# Designing a minibinder for dihydrofolate reductase

A binder at this site faces mixed chemistry: nonpolar side chains on helices and loops lie among arginines, lysines and a few acids. Covering the oily surface releases water, but covering a charge is costly unless it finds a partner. The target is dihydrofolate reductase from Spirurina, and the binder is a 68-residue miniprotein.

Target sequence: MLVVSFVEEKPPEMSMATLSLATPKLPMKIIVAMDTSLGIGKNGEVPWYLAGDLCRFRRLTTTTEDPAKQNAVLMGRRVWESIPEGKRPLNKRLNVVLSTTMAEPEDGSYLVARSFQGALDMLNGMSDKIETIWNIGGYRVYEEGLKSPQLYQMALTFVDGDFGADVVFPHVDMEKFVKLENGEDDLINVERGIRYRFETFQSLHYVG

Starting binder: MVIFVFDPKEGYVIDDDGKVILIDKSKPAYAEKLSDNLYSFLFYDLDGKKQFFVYDAKDNELRYPFYR

This is the structural model for those sequences.
């Protein structure tokens, strides 16, 4: 096929471009909260407790434009294991866990992918049911997401302060993004003396 | 069906799975109504761990922060 596709490259019907259109690539969005030093975690836990951020996380990751679809949440094994056992998989969303060793559940209640690209390929094949891939971390899943041409947006929470994090969000070349304006973003939220705000960024290089 | 209970005076929580969590009454505990059906809770358990969750009373469901 690839060799045959090379012969057909100029005609569009069965070229790699035509195959790409027949298997559309889903938009991936990153969602993450970070402190002033870009810290995202401490000792395997969240360093802050913000009800507004937790509610926003659930709202964004469960909301779809098409009521016949739902979203997927893509996570590493350590993130999966940090969700209380009775609370995973996260409801109303297809959970996909990246692990080379984790057993797949027999009841199909969540999916296990063996590589980041494998997870994206699996979800792209489900575009009739899945609207958006939400990359919910951790560090390596964020890092892979930042390199992916499927990265569409980042939903960021900026938490004012230094919470002593031992894990920092991967480096981001912000020249690759434009900040979006919306009514919820940039408002200062305060909970128990902690100030935080939301910002949304859209990739300039997204290929949809 | 298990009903969520937050009772800092008596020093315990019953979560939406029926699990009992004991509150360290010597430390601060907070409850806040966020909206008609949403409440947040913050307390210390007897192991000294800070516990935080949002309770959705409409669906009788607790939401927890998790490592990301």
């Amino acid at each position: 096929m690839l060799v045959v596709s090379f012969v057909e490259e100029k005609p569009p019907e069965m070229s790699m471009a035509t195959l790409s259109l027949a298997t559309p690539k889903l938009p991936m969005k990153i969602i993450v909260a970070m402190d002033t030093s870009l810290g995202i975690g401490k000792n395997g836990e969240v360093p802050w407790y913000l009800a507004g951020d937790l509610c926003r996380f659930r709202r964004l990751t469960t909301t779809t434009e098409d009521p016949a679809k739902q979203n997927a949440v893509l996570m590493g094994r350590r993130v999966w294991e940090s969700i209380p056992e009775g609370k995973r998989p996260l409801n109303k969303r297809l959970n996909v866990v990246l692990s080379t060793t984790m057993a797949e559940p027999e009841d199909g209640s969540y999916l296990v992918a063996r590589s980041f690209q494998g997870a994206l390929d699996m979800l792209n094949g489900m575009s009739d049911k899945i609207e958006t891939i939400w990359n919910i971390g951790g560090y390596r899943v964020y890092e892979e997401g930042l390199k992916s041409p499927q990265l569409y947006q980042m939903a960021l929470t900026f938490v004012d302060g230094d919470f002593g994090a031992d894990v920092v969000f991967p480096h981001v070349d912000m020249e690759k993004f434009v900040k979006l304006e919306n009514g919820e973003d940039d408002l200062i939220n305060v909970e128990r003396g902690i100030r935080y705000r939301f910002e949304t960024f859209q990739s300039l290089h997204y290929v949809g | 069906m298990v009903i969520f209970v937050f009772d800092p005076k008596e020093g315990y929580v019953i979560d939406d799975d029926g699990k009992v969590i004991l509150i360290d009454k010597s430390k601060p505990a907070y409850a806040e109504k966020l909206s008609d059906n949403l409440y947040s809770f913050l307390f210390y358990d007897l192991d000294g761990k800070k516990q935080f969750f949002v309770y959705d009373a409409k669906d009788n469901e607790l939401r927890y922060p998790f490592y990301r």

Every structure and every effect on binding described here is computed, not measured. Each step is compared with the reference, the best design up to that point.

## The binder's strands and the target's arginines

Step 1. Binder E32 grazes target R192, while binder E61 forms a salt bridge with target R58 and a hydrogen bond with N91. What does E32N/E61V do?

Result: The pair is predicted to weaken binding greatly, leaving no reliable bound arrangement. Losing E61's polar contacts is a plausible cause, but the two substitutions cannot be separated here.

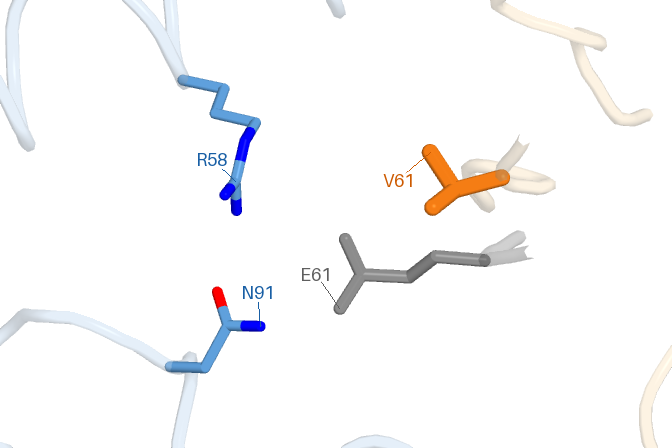
E61V is shown with target R58 and N91, with the old side chain in gray, the new one in orange and target residues in blue. Throughout, dashed lines are the polar contacts of just the one model drawn; some don't hold up in repeat predictions, and the text doesn't count them.

Step 2. Binder L42, on a strand, only brushes target R192. What follows from L42F?

Result: This substitution is predicted to strengthen binding and joins the reference. F42 rests against target Y49, probably because its broad ring reaches a surface that leucine misses.

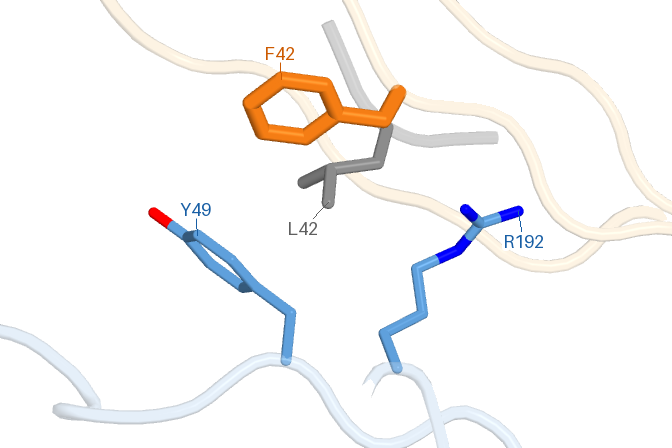
L42F is shown with target Y49 and R192.

Step 3. Binder Y30 lies against target R192 and hydrogen-bonds to it. How does Y30Q fare?

Result: Predicted binding weakens. Q30 has no lasting target contact, and binder E32 loses a salt bridge to R192. The tyrosine ring may offer the arginine a flat surface that a flexible chain cannot.

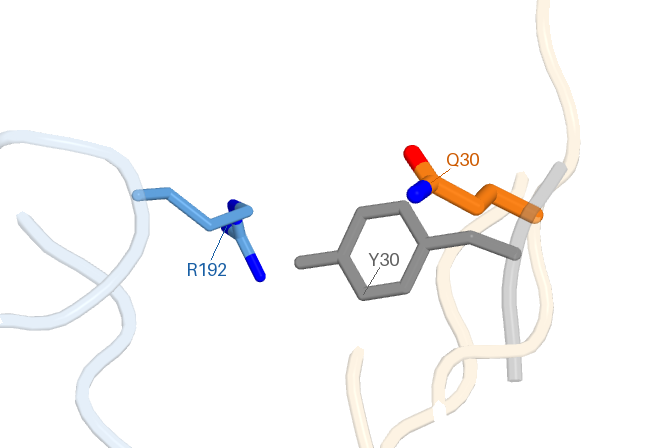
Y30Q is shown with target R192.

Step 4. Binder L34 touches target A51. Binder Y67, in the C-terminal loop, contacts target G44 and E45 and makes a backbone hydrogen bond with S82. What is the effect of L34F/Y67Q?

Result: Predicted binding stays about level, and the reference stands. F34 adds target G52 and E191, while Q67 keeps the tyrosine's contacts, as suits a hydrogen bond made through the backbone. Both positions seem tolerant, unless opposing effects cancel.

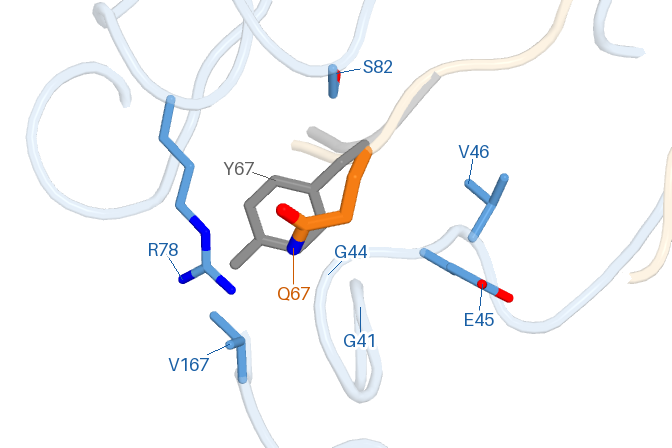
Y67Q is shown with target residues including G44, E45 and S82.

Step 5. Binder K19 has no regular target partner, and binder Y30 still engages target R192. What happens with K19T/Y30E?

Result: The change is predicted to weaken binding. T19 remains uninvolved. E30 forms a salt bridge with R192, but binder E32 loses its own, and binder F42 leaves target Y49. The new ion pair may merely replace an old one while sacrificing the ring, though K19T could also contribute.

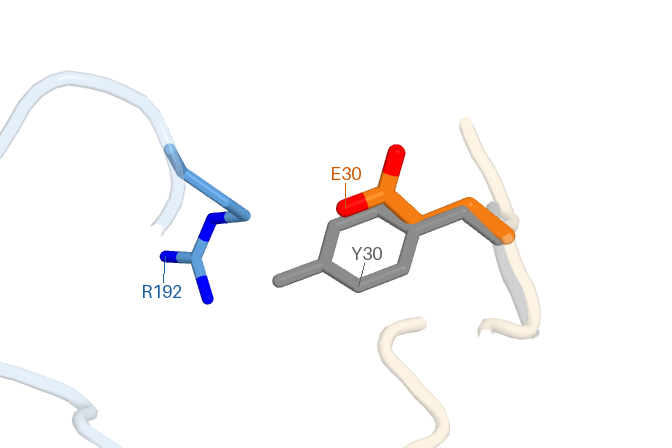
Y30E is shown with target R192.

Step 6. Binder E61 pairs with target R58 and N91. What does E61I do alone?

Result: It is predicted to weaken binding sharply, and the binder cannot be placed with confidence. Isoleucine, like valine, offers neither a charge nor a hydrogen-bonding side chain. This single substitution supports the inference that E61 is a polar anchor.

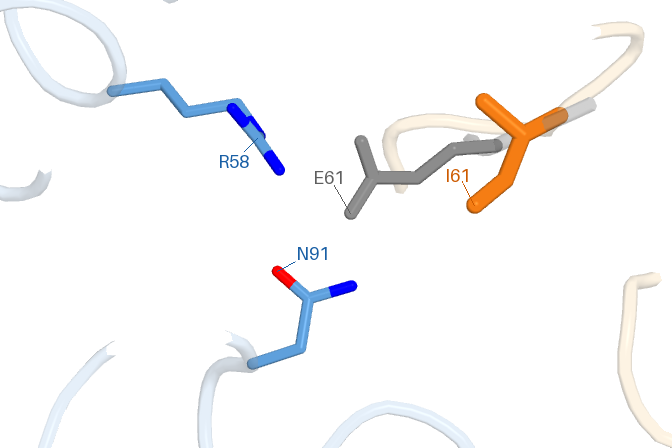
E61I is shown with target R58 and N91, with the variant laid onto the earlier design's pose.

## The C-terminal loop and neighboring strands

Step 7. Binder F66 sits among target F57, V79, S82, I83, L90 and I136. How does F66Y, which adds a hydroxyl, compare?

Result: Weaker binding is predicted. Of those partners, Y66 retains only F57 and I83, and binder P65 loses target Y49. This largely nonpolar pocket appears to fit phenylalanine closely, with little room or bonding opportunity for a hydroxyl.

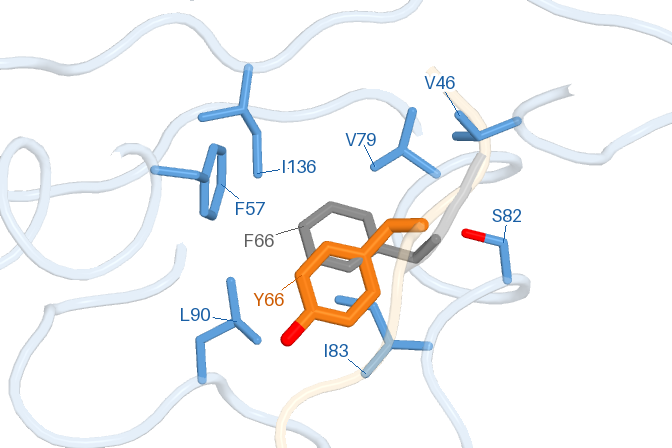
F66Y is shown with target residues including F57, V79, I83, L90 and I136.

Step 8. Binder Y64 leans on target P84 and K87, near where binder F66 fills its pocket. What comes of Y64W/F66S?

Result: Predicted binding falls steeply, with no trustworthy pose. Small, polar serine would probably leave the pocket empty, although the bulkier tryptophan may share responsibility.

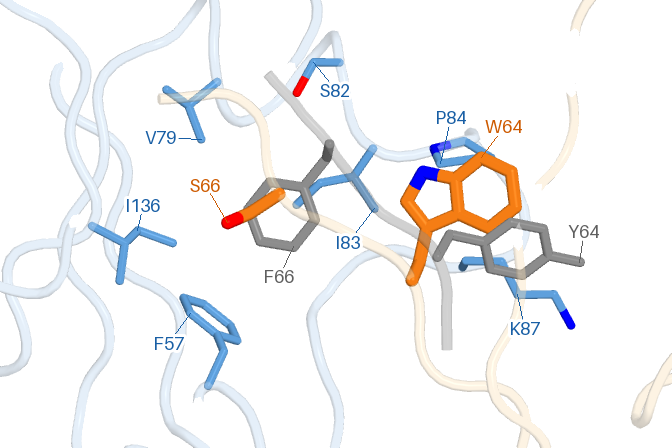
Y64W/F66S is shown with target residues including F57, I83, P84 and K87.

Step 9. Binder R63 lies against target L54 and R58, with the two positive charges close together. What does R63F do?

Result: It is predicted to strengthen binding and is carried forward. F63 keeps both partners and adds target C55, while binder D56 and D59 form salt bridges with R58. The ring likely removes repulsion and better covers this helix's nonpolar surface.

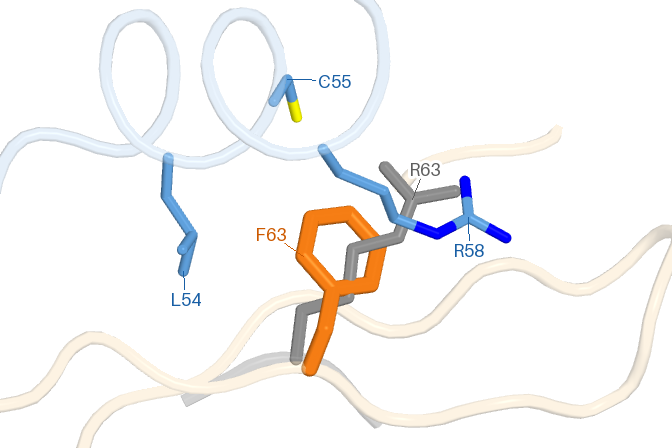
R63F is shown with target L54, C55 and R58.

Step 10. Binder F52 spans target Y49, L50 and A51, and the binder's terminal R68 touches target F57. What is the effect of F52I/R68L?

Result: The pair is predicted to weaken binding severely, and no dependable complex emerges. Isoleucine may cover too little surface, or leucine may poorly replace arginine's reach and charge. Neither is tested alone.

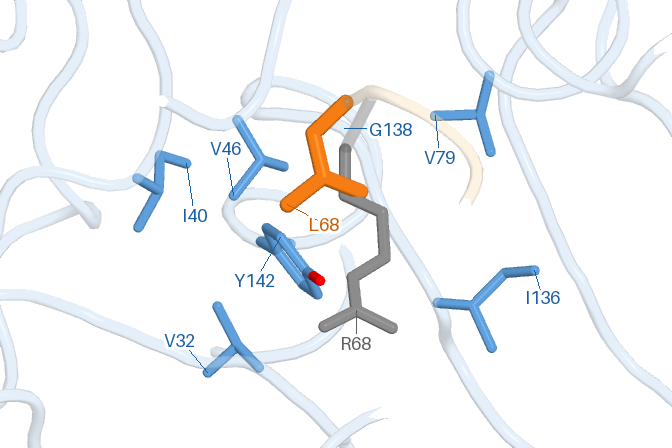
R68L is shown with target residues including I40, V46, I136 and Y142.

Step 11. Binder K50 rests on target Y49, and binder F63 covers target L54, C55 and R58. How does K50E/F63W fare?

Result: Stronger binding is predicted, and both substitutions enter the reference. E50 adds a hydrogen bond to Y49. W63 keeps the same partners, though binder D56 and D59 lose their salt bridges with R58. The new bond, the larger ring or both could explain the gain.

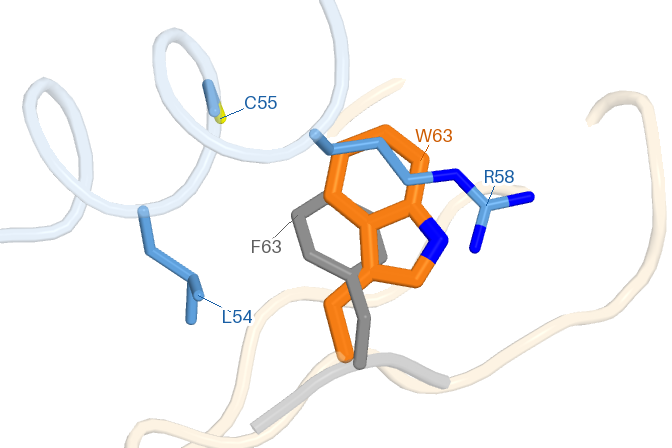
F63W is shown with target L54, C55 and R58.

## Around target Y49, K87 and the pocket

Step 12. Binder F42 contacts target Y49, and binder Y64 contacts target P84 and K87. What follows from F42H/Y64F?

Result: These substitutions are predicted to weaken binding. H42 leaves Y49 and only skims target A51, E191 and R192. F64 keeps K87 but loses P84, and binder E50 loses its hydrogen bond to Y49. Poorer packing at either position could be responsible.

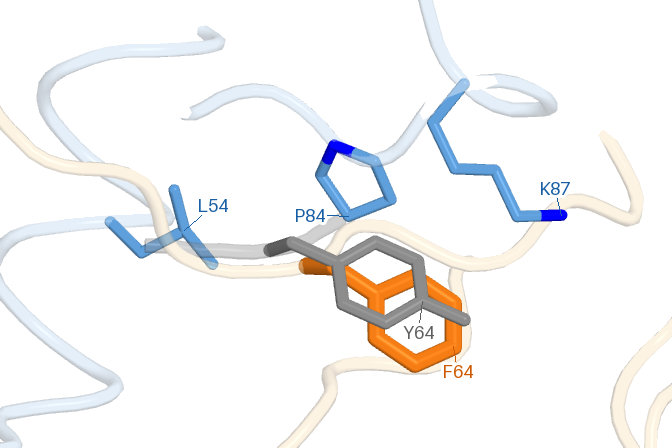
Y64F is shown with target L54, P84 and K87.

Step 13. Binder L38 makes slight contact with target C55, while binder F42 lies on target Y49. What happens with L38M/F42T?

Result: Predicted binding becomes much weaker. M38 remains marginal, and T42 merely grazes target R192. Binder E50 trades its hydrogen bond with Y49 for a salt bridge with R192. Loss of the ring at 42 is the likelier cause, though it is not isolated.

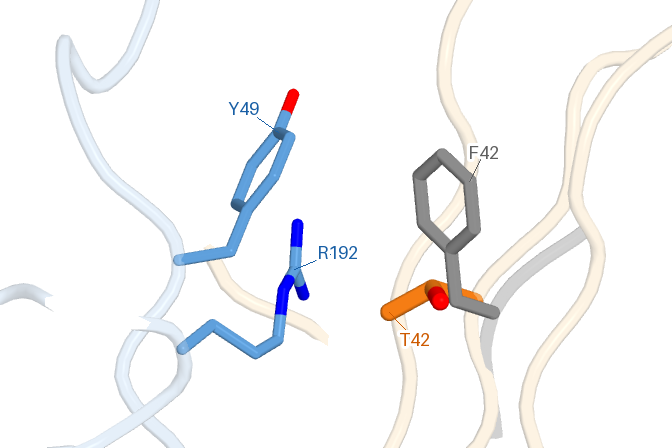
F42T is shown with target Y49 and R192.

Step 14. Binder L34 touches target A51, and binder F52 covers target Y49, L50 and A51. How does L34V/F52W compare?

Result: Predicted binding is essentially unchanged, so the reference stays. V34 adds target E191 and W52 adds target L54, but binder V54 loses target L54 and C55. The larger ring may simply take over surface from its neighbor.

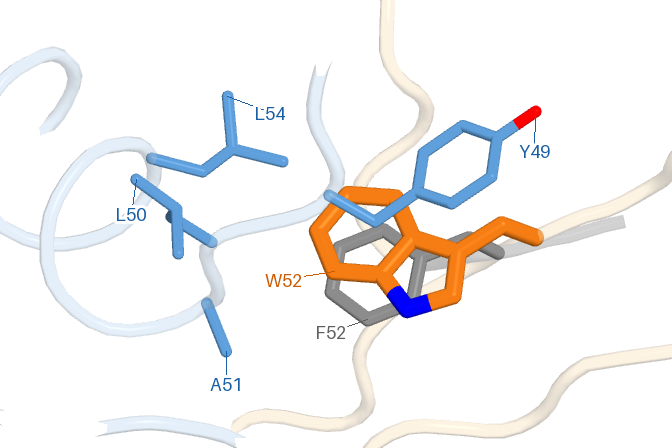
F52W is shown with target Y49, L50, A51 and L54.

Step 15. Binder L62, on the strand between E61 and W63, makes no consistent target contact. What does L62F do?

Result: It is predicted to weaken binding. F62 just brushes target K87, binder R68 exchanges target I136 for Y142, and binder E61 gains a salt bridge with target K92. These contacts do not clearly explain the decline.

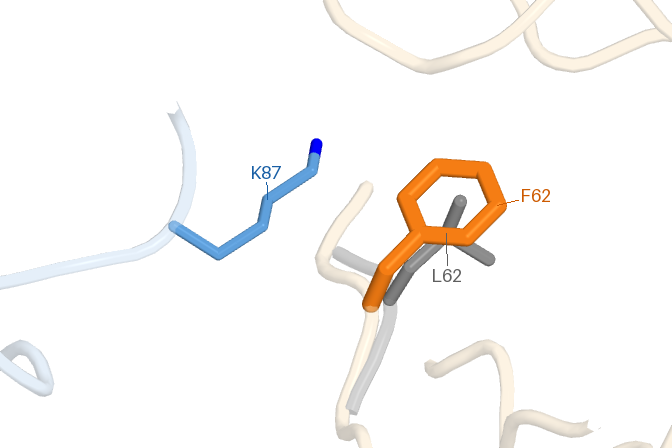
L62F is shown with target K87.

Step 16. Binder F42 sits on target Y49, and binder F66 occupies the pocket lined by target F57, V79, S82, I83, L90 and I136. What comes of F42L/F66L?

Result: The prediction is for weaker binding. L42 contacts target R192 instead of Y49, and L66 keeps only F57 and I83. Both may contribute: the first reverses the substitution from step 2, and the second suggests that nonpolar character alone does not fill the pocket.

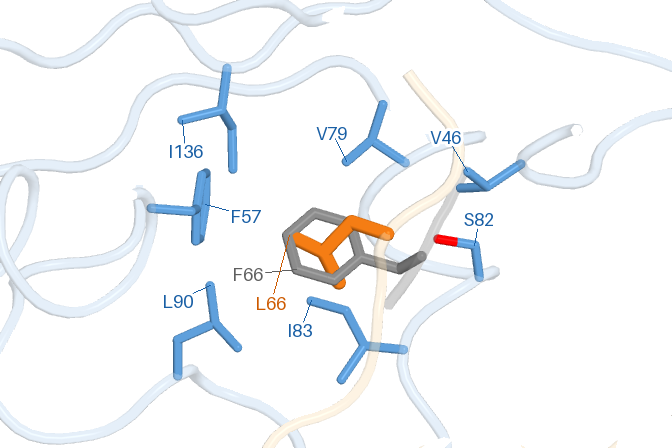
F66L is shown with target residues including F57, V79, I83, L90 and I136.

## What this target wants from a binder

The best design comes from step 11 and carries L42F/K50E/R63W relative to the start. It is predicted to bind much more strongly than the starting binder, with a confidently modelled interface.

Final binder: MVIFVFDPKEGYVIDDDGKVILIDKSKPAYAEKLSDNLYSFFFYDLDGKEQFFVYDAKDNELWYPFYR

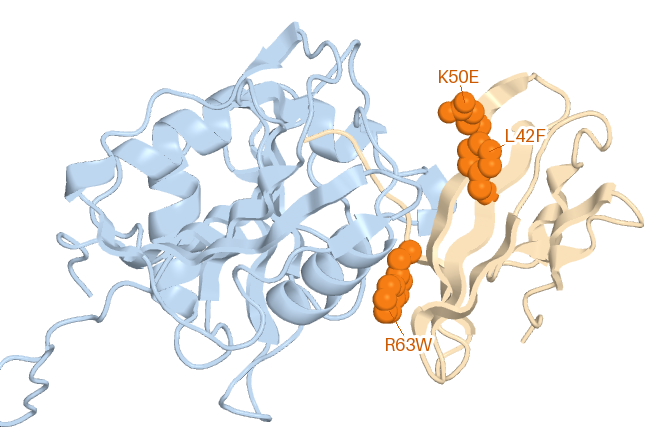
The final complex has the target in pale blue, the binder in pale orange and the side chains that differ from the start as orange spheres.

The predictions favor aromatic packing supported by well-placed polar contacts. On the binder, they favor phenylalanine at 66 for the nonpolar pocket, phenylalanine at 42 against target Y49, and tyrosine at 30 against target R192. Position 63 suits an aromatic ring over target L54, C55 and R58. Position 52 carries phenylalanine or tryptophan in the designs that hold up, although it never changes alone.

Binder E61 appears to be the key polar anchor, pairing with target R58 and N91. The best design also has binder E50 hydrogen-bonding to target Y49, Y64 against target P84 and K87, and R68 forming a salt bridge with target D53, but their separate contributions are unresolved. Binder positions 34 and 67 seem more permissive.

The predictions argue against a positive charge at binder position 63, a branched nonpolar residue at 61, added bulk at 62, and giving up the rings at 30, 42 or 66. Even an extra hydroxyl at 66 is disfavored.